Mutating a minibinder against the regulatory protein AsnC

The starting design was an 83-residue minibinder that sat against its target, the regulatory protein AsnC, by way of a strand and a helix. Its second strand paired with a target strand, while its first helix lay against a neighbouring target helix. All structures and binding outcomes described here came from computation, not measurement.

Target sequence: MAVDELDTRILRLLLEQPRTSVREYARVLGIARGTLQARLDRMERDGVITGTGPFLSPAALGHPVLAFVHIEVTQGHLDEVGDALAAVPEIIEAFSITGGGDLLTRVAARDNGHLEDVIQRLIQLPGVVRTRTEMALRERVPHRLLPLVESVGRAAVKEPRETHEPRER

Starting binder sequence: GSTVLSIIITLDEKDGKIERLVITRDSKAKNYKEAILIALDYAEAQDVSLEKLIEDIKKYAPNAKVEIKDNTLTITITDDDLQ

Backbone model:
């Protein structure tokens, strides 16, 4: 379940050199290909690795306007509204957040007119009471996972793996 | 009356540029698309006087309540102000 130092070195390579072969990863890591494959299989099985793919820029896809849209939903309509969000391509992620009934979305739009059109579609969904829109003005930290992987790796070295889970079993 | 549209703009203390824009829109709010687009466009341009922004928004929402506190402009439209 938890990742160790070798796992984090593998994850680092996958994130930094995603188009390299398993053979080359094993060579760089100084381990047998079978060992690497077993680690990859386990990390996939355990949900550490959830998929592969390129990182994309909404701005380069012609959608440079980024907004965070909080959606207030009538009691009992959260699942219906949440499912409807999946059909809106401009919503690039969405979460139910604390406080019941509320959704937080990340919206990418071509321009301000398009953003307003998207919000208009959201507010017309059955069960939506109100939207609250905040414009993203400047990206301070891009979406990324490599520094988190490195932080986990440093913790694994300083406190070698002993599963210290509270009250399991 | 209850609020149907709220536009909140926070300015940076040092350079006076728009640091934050928050638009709250009730599902009952209609016919305020132009006021919303004005606020969005002014925030994008970053070359705006608040007085000009208020004037332009009031063209479409003449009874909007305007409050300036610290670095924050709040424009509020209630259901009593519907046009």
């Amino acid at each position: 379940m938890a990742v160790d130092e070798l796992d984090t070195r593998i994850l680092r390579l996958l994130l930094e050199q995603p188009r390299t072969s398993v053979r080359e990863y094993a060579r760089v890591l100084g381990i047998a290909r079978g060992t690497l494959q077993a680690r990859l299989d386990r990390m996939e099985r355990d949900g550490v690795i959830t998929g592969t793919g390129p990182f994309l820029s909404p701005a380069a896809l012609g959608h440079p306007v980024l907004a965070f849209v909080h959606i207030e939903v009538t009691q009992g309509h959260l699942d219906e509204v949440g499912d409807a969000l999946a059909a809106v391509p401009e919503i690039i992620e969405a979460f139910s957040i604390t406080g019941g009934g509320d959704l937080l979305t990340r919206v990418a739009a071509r321009d301000n007119g398009h953003l307003e059109d998207v919000i208009q579609r959201l507010i017309q969904l059955p069960g939506v009471v109100r939207t609250r829109t905040e414009m993203a003005l400047r990206e301070r930290v891009p979406h990324r996972l490599l520094p988190l992987v490195e932080s986990v790796g440093r913790a694994a070295v300083k406190e070698p793996r002993e599963t210290h889970e509270p009250r399991e079993r | 009356g209850s609020t149907v549209l709220s536009i909140i703009i926070t300015l940076d203390e040092k350079d006076g540029k728009i640091e934050r824009l928050v638009i709250t829109r009730d599902s009952k709010a209609k016919n305020y698309k132009e006021a919303i687009l004005i606020a969005l466009d002014y925030a994008e341009a970053q070359d705006v006087s608040l007085e000009k922004l208020i004037e332009d928004i009031k063209k479409y929402a003449p009874n909007a309540k305007v409050e300036i506190k610290d670095n924050t402009l709040t424009i509020t439209i209630t259901d009593d102000d519907l046009q």

Backbone hydrogen bonds joined binder Ile23, Arg25 and Ser27 to target Thr133, Thr131 and Val129, respectively. Binder Arg20 and Val22 faced target Arg132 and Glu134, while the Arg25 side chain reached across to Glu116, Gln120 and Ile123 on the target helix. From the binder helix, Lys33, Ile36 and Leu37 rested on target Glu116, and Leu37, Leu40, Asp41 and Glu44 gathered around target Asn112. Each step mutated the best design so far, the incumbent, and was compared with it.

Step 1 combined L37H and D41T, and predicted affinity fell relative to the incumbent. In the binder helix, Leu37 had packed against target Asn112 and Glu116, and Asp41 had hydrogen-bonded to Asn112. His37 gained hydrogen bonding to Glu116 but left Asn112, and Thr41 only grazed that asparagine. A looser hold on Asn112 was a plausible cause, although the paired mutations could not be judged separately. Neither was kept.

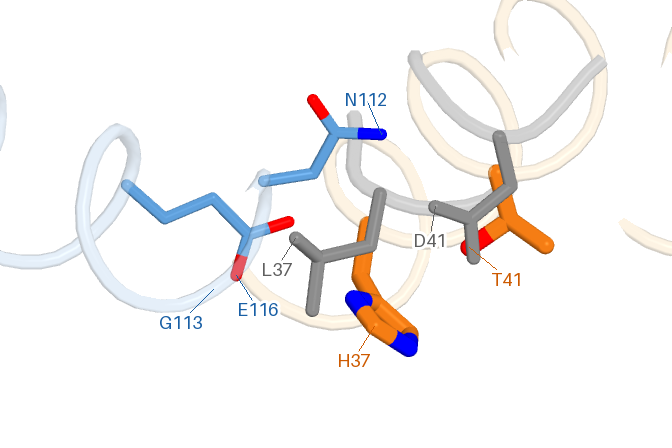
L37H and D41T, with old side chains in gray, new ones in orange, and target Asn112, Gly113 and Glu116 in blue. Dashes in these pictures mark polar contacts in a single prediction; some don't hold up in repeat predictions, and the text doesn't count them.

Step 2, L40M, probably left the binder holding the target about as tightly, according to the prediction. Both residues at this helix position packed against target Asn112 and made a hydrogen bond to it involving the backbone. Methionine, however, leaned on target Leu115 where leucine had touched Met135. This looked like an even exchange of hydrophobic partners, and Leu40 stayed.

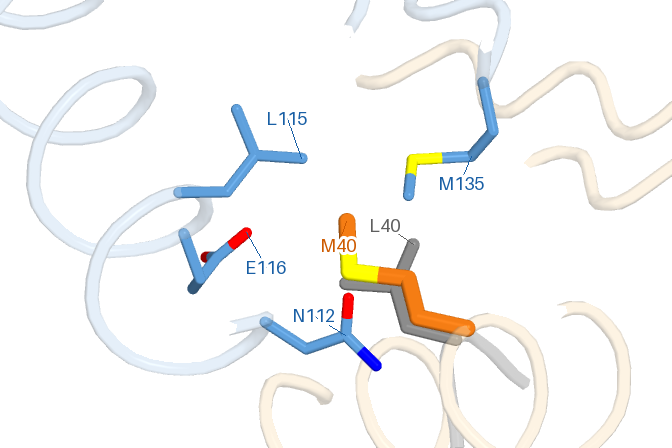
L40M beside target Asn112, Leu115, Glu116 and Met135.

Step 3 introduced I23T and R25K, giving a variant predicted to be a weaker binder than the incumbent. Both positions had paired with the target strand, and Arg25 had also formed a salt bridge with target Glu116 and a hydrogen bond with Gln120. The variant could not be placed reliably on the target, so there were no new contacts to explain the result. It was set aside.

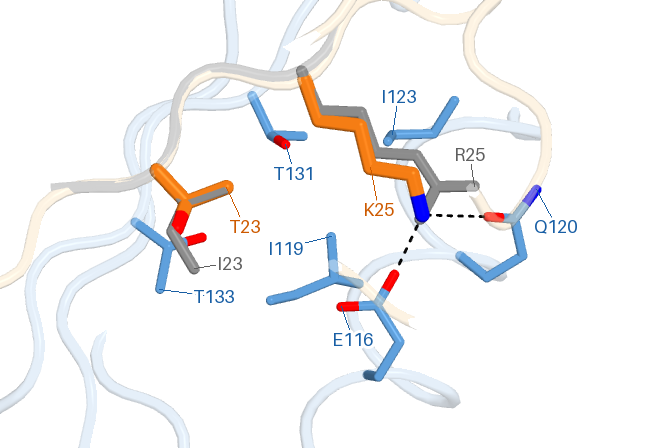
I23T and R25K with target Glu116, Gln120, Thr131 and Thr133.

Step 4 was V22N, and in silico its affinity declined relative to the incumbent. On the binder strand, Val22 had lain against target Arg132 and Glu134, whereas asparagine retained only the Glu134 contact. Valine suits a strand and can pack against the carbon stems of long charged side chains. Asparagine is more polar and a poorer strand former, which may explain the decline. Val22 was retained.

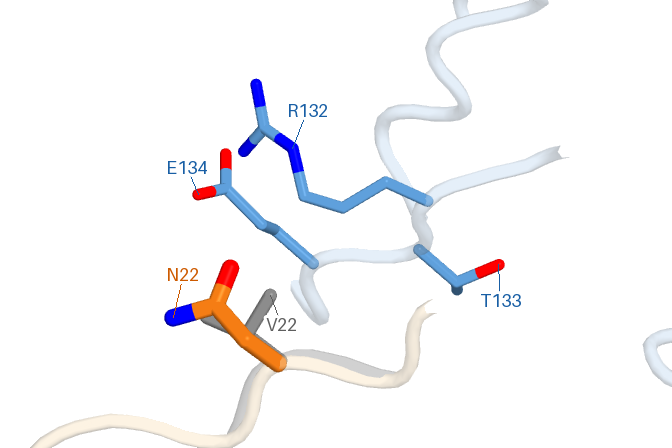
V22N opposite target Arg132, Thr133 and Glu134.

For E44R, in step 5, computed affinity stayed level with the incumbent. Glu44 in the binder helix had hydrogen-bonded to target Asn112, while arginine merely brushed Asn112 and Val65. Since both the lost bond and the reversed charge were tolerated, this position seemed to contribute little. The mutation was not carried forward.

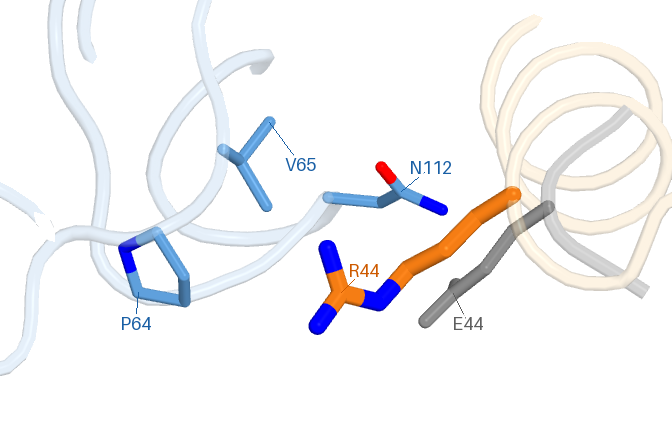
E44R near target Pro64, Val65 and Asn112.

Step 6, I36V, was expected to leave binding about as tight as before. Valine is a carbon shorter than isoleucine, yet from the binder helix it still rested against target Glu116. The extra carbon apparently added little to that contact, and the incumbent kept Ile36.

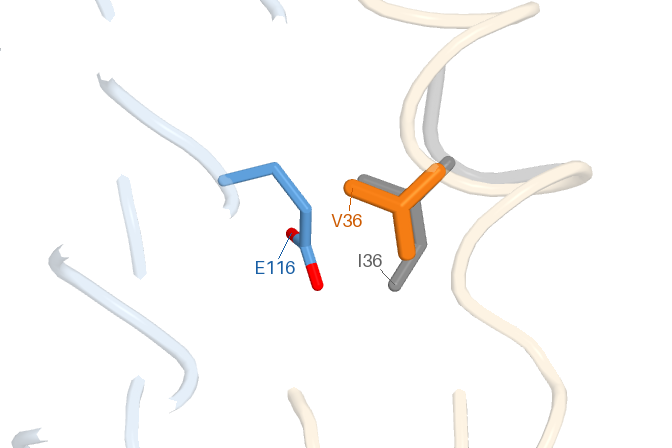
I36V next to target Glu116.

Step 7 made R25Q, and this variant was modelled as a stronger binder than the incumbent. Glutamine preserved the strand's backbone pairing with target Thr131 and the hydrogen bond to Gln120. It gave up arginine's salt bridge with Glu116 and its packing against Ile123, and binder Leu37 also lost contact with Glu116. These losses did not explain a gain. Perhaps a shorter, neutral side chain fitted more easily beside the target helix, with less flexibility to surrender on binding. The R25Q variant became the incumbent.

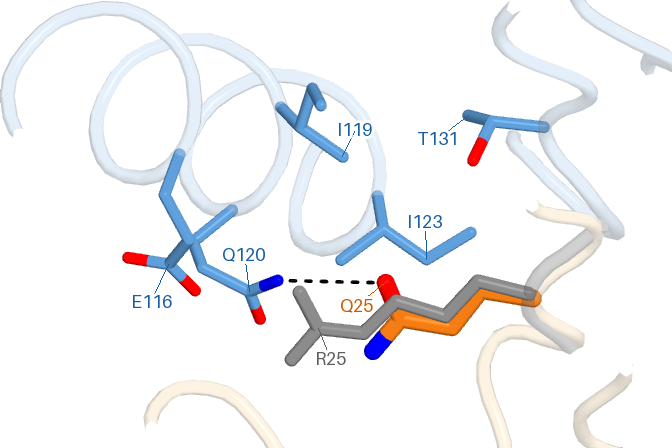
R25Q among target Glu116, Ile119, Gln120, Ile123 and Thr131.

Step 8 paired R20W with K30Q, and in silico affinity dropped below that of the new incumbent. On the binder strand, Arg20 had formed a salt bridge with target Glu134, despite lying near the like charge of Arg132. Tryptophan found no lasting contact there. In the binder helix, Gln30 gained a hydrogen bond to target Gln124, where lysine had had no regular partner. The lost salt bridge may have outweighed that gain, but neither mutation was tested alone, and both were discarded.

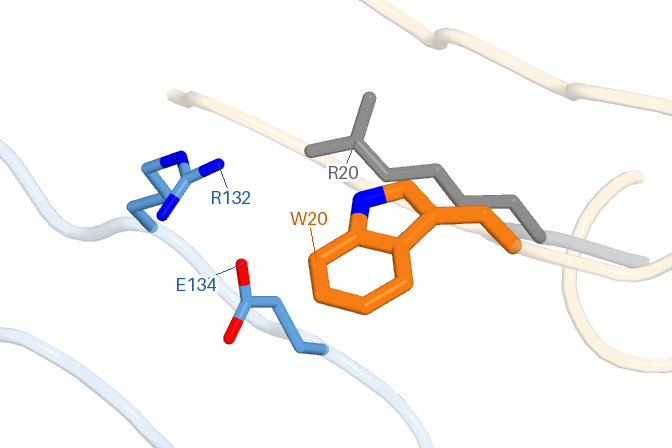
R20W with target Arg132 and Glu134.

With K33Q, in step 9, predicted affinity held level. In the incumbent, Lys33 of the binder helix lay against target Glu116. Glutamine did the same and also touched Gln120. The added packing brought no evident net benefit, so lysine remained.

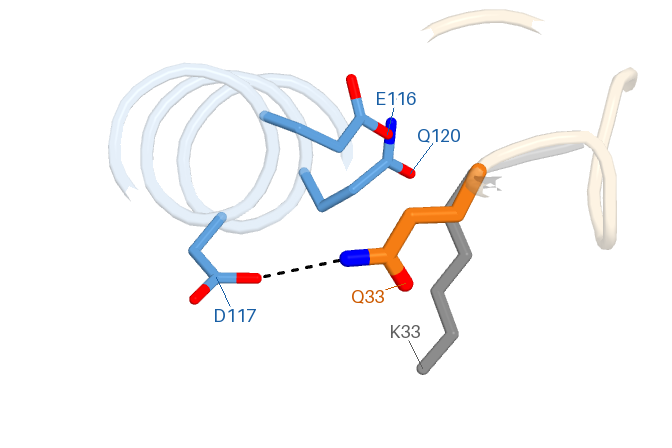
K33Q facing target Glu116, Asp117 and Gln120.

Step 10 brought D26T and K33R, which together were predicted to make the binder grip the target more tightly. In the binder loop, Asp26 had formed a salt bridge with target Arg130, whereas Thr26 made only glancing contacts. Arg33 exchanged lysine's packing against target Glu116 for a salt bridge with Asp117 and a hydrogen bond to the backbone of Gly113. Arginine's broad guanidinium group is well suited to engaging a carboxylate and a backbone carbonyl at once.

Neighbouring contacts shifted too. Binder Gln25 gained a hydrogen bond to target Glu116 and packing against Ile119, while binder Thr24 lost its contact with target Arg130 and binder Ser27 its hydrogen bonding to target Val129. The binder seemed to have traded some hold on that end of the target strand for a closer fit to the target helix. Neither mutation could be credited alone, and both joined R25Q in the incumbent.

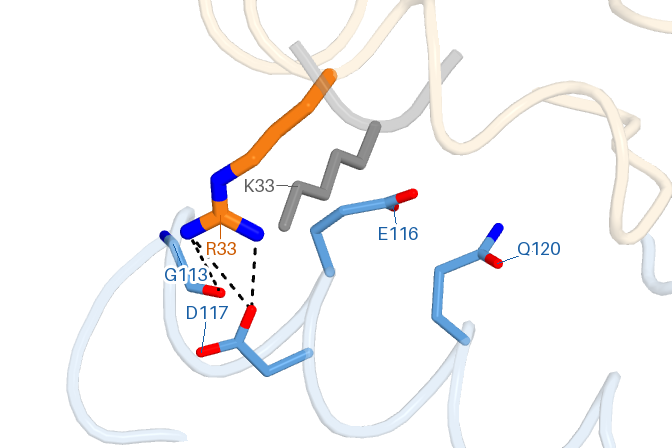
K33R with target Gly113, Glu116, Asp117 and Gln120.

Step 11 gave the V66A variant, which was essentially no different from the incumbent in computed binding. Position 66 lay on the binder's third strand, where neither valine nor alanine made a persistent contact with the target. Elsewhere, the hydrogen bond from binder Glu44 to target Asn112 disappeared, again suggesting that this bond was dispensable. Val66 stayed.

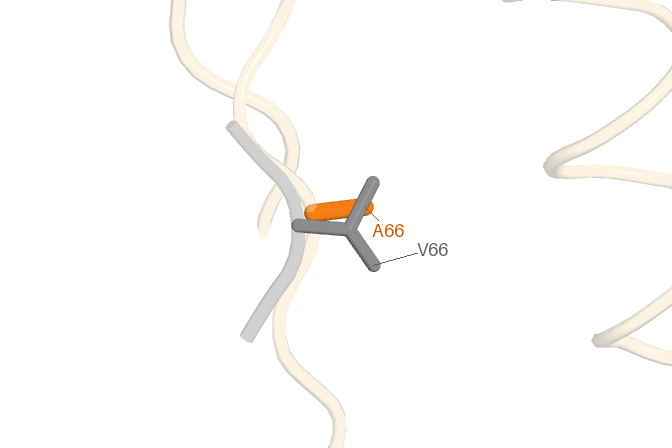
V66A, with no target residue near enough to be drawn.

Step 12 combined I23E and R33Y, and in silico affinity declined steeply. Binder Ile23 had paired through its backbone with target Thr133, and Arg33 had engaged target Gly113 and Asp117. No trustworthy bound arrangement emerged for the variant, so its contacts could not be read. Putting a charge in place of a hydrophobic strand residue could have done harm, as could removing the arginine. The incumbent was unchanged.

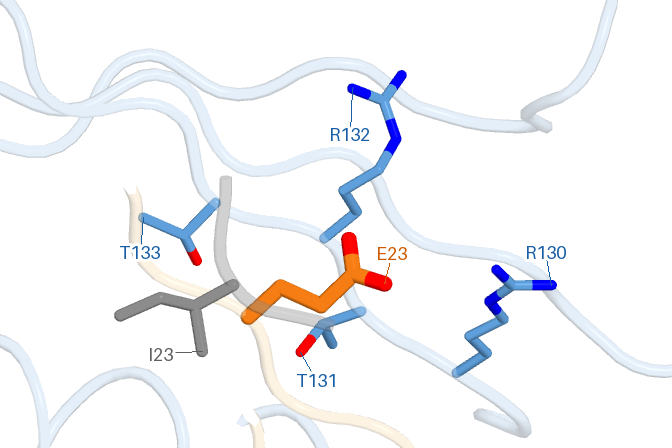
I23E alongside target Arg130, Thr131, Arg132 and Thr133.

For L37S, in step 13, predicted affinity fell far below that of the incumbent. Leu37 had packed from the binder helix against target Asn112, and the small, polar serine no longer maintained any contact with the target. Because this mutation came alone, the loss could be assigned to position 37. Missing packing was the likely reason, perhaps compounded by serine's weaker preference for helices. Leucine was kept.

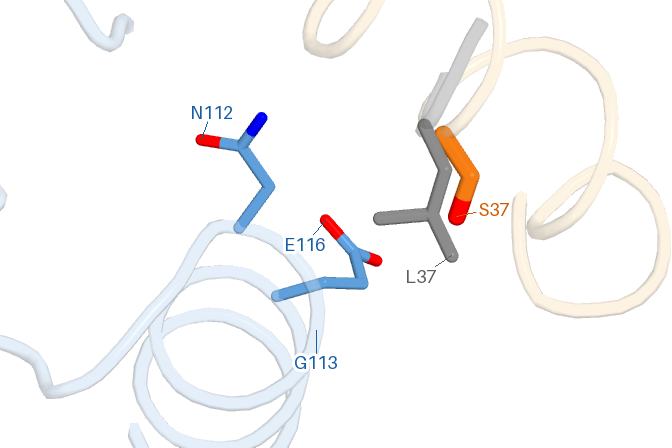
L37S near target Asn112, Gly113 and Glu116.

Step 14, L37H, probably left the binder holding on much less tightly, by the same computed comparison. Histidine replaced leucine's packing against target Asn112 with a hydrogen bond to Glu116. That glutamate also gained packing and a salt bridge with binder Arg33, but lost its hydrogen bond to binder Gln25. Thus a small polar residue and a larger one had both lost the Asn112 contact and fared badly, suggesting that new polar bonds could not substitute for leucine's nonpolar fit. Histidine may therefore have contributed to the decline in step 1, although the background differed. The mutation was rejected.

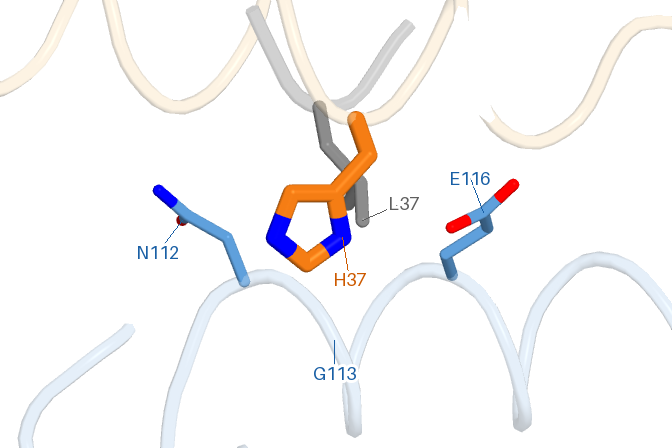
L37H beside target Asn112, Gly113 and Glu116.

Step 15 introduced Q25D and E44D, yielding a weaker predicted binder than the incumbent. On the binder strand, Asp25 kept the backbone pairing with target Thr131, the hydrogen bond to Gln120 and the packing against Ile119 and Ile123. However, it put a negative charge beside target Glu116, to which glutamine had hydrogen-bonded. In the binder helix, the shorter Asp44 lost the bond to target Asn112. That bond had been lost without penalty before, so repulsion at position 25 was the likelier cause, though it was not isolated. Neither mutation was adopted.

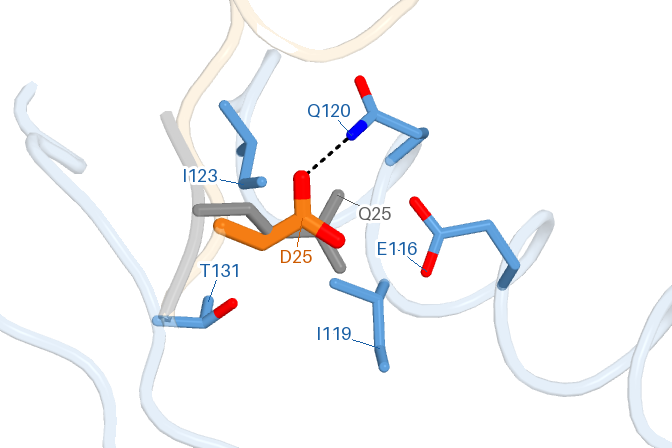
Q25D among target Glu116, Ile119, Gln120, Ile123 and Thr131.

Step 16 joined R33Y with E44W, both in the binder helix, and in silico affinity dropped sharply relative to the incumbent. Tyr33 still hydrogen-bonded to the backbone of target Gly113 and added packing against Glu116, but offered Asp117 a hydrogen bond in place of a salt bridge. Trp44 left target Asn112 to lie against Pro64 and Val65, and binder Leu40 picked up a contact with target Leu115. Tyrosine at position 33 had now appeared in two large declines, hinting that arginine's charge or shape mattered, but each time another mutation could have been responsible. The incumbent stood.

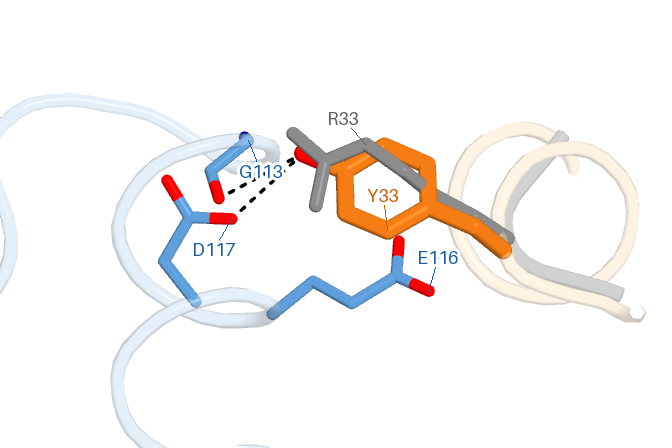
R33Y facing target Gly113, Glu116 and Asp117.

The best design overall was the one from step 10, carrying R25Q, D26T and K33R. It was predicted to bind far better than the starting design, and its interface was modelled with confidence.

Final binder sequence: GSTVLSIIITLDEKDGKIERLVITQTSKAKNYREAILIALDYAEAQDVSLEKLIEDIKKYAPNAKVEIKDNTLTITITDDDLQ

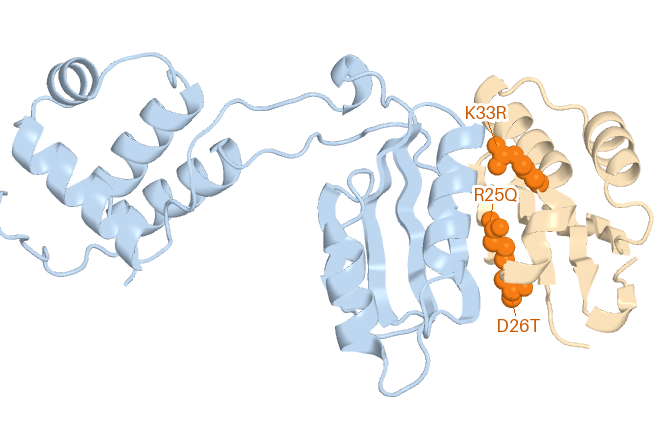
The whole final complex, with the target in pale blue, the binder in pale orange and the side chains changed by R25Q, D26T and K33R as orange spheres.

Taken together, the predictions favored a binder that paired with the target strand while fitting closely against the adjacent helix. Binder positions 23 and 25 supplied backbone bonds to target Thr133 and Thr131. Isoleucine remained the safest choice at 23, although its replacements came only in pairs of mutations. At 25, neutral glutamine was preferred to arginine, and in the best design it reached target Glu116, Ile119, Gln120 and Ile123. Opposite target Arg132 and Glu134, the favored residues were a nonpolar, branched valine at 22 and, less certainly, an arginine at 20.

On the binder helix, the clearest predicted requirement was leucine at 37, packed against target Asn112. Arginine at 33, engaging target Gly113 and Asp117, was favored in company with threonine at 26. Similar hydrophobic residues were tolerated at 36 and 40, and position 44 accepted a charge reversal, while the hydrogen bond from binder Asp41 to Asn112 was never tested alone. The predictions argued against polar replacements at 22 and 37 and, more tentatively, against acids at 23 or 25 and bulky aromatics in place of the arginines at 20 and 33.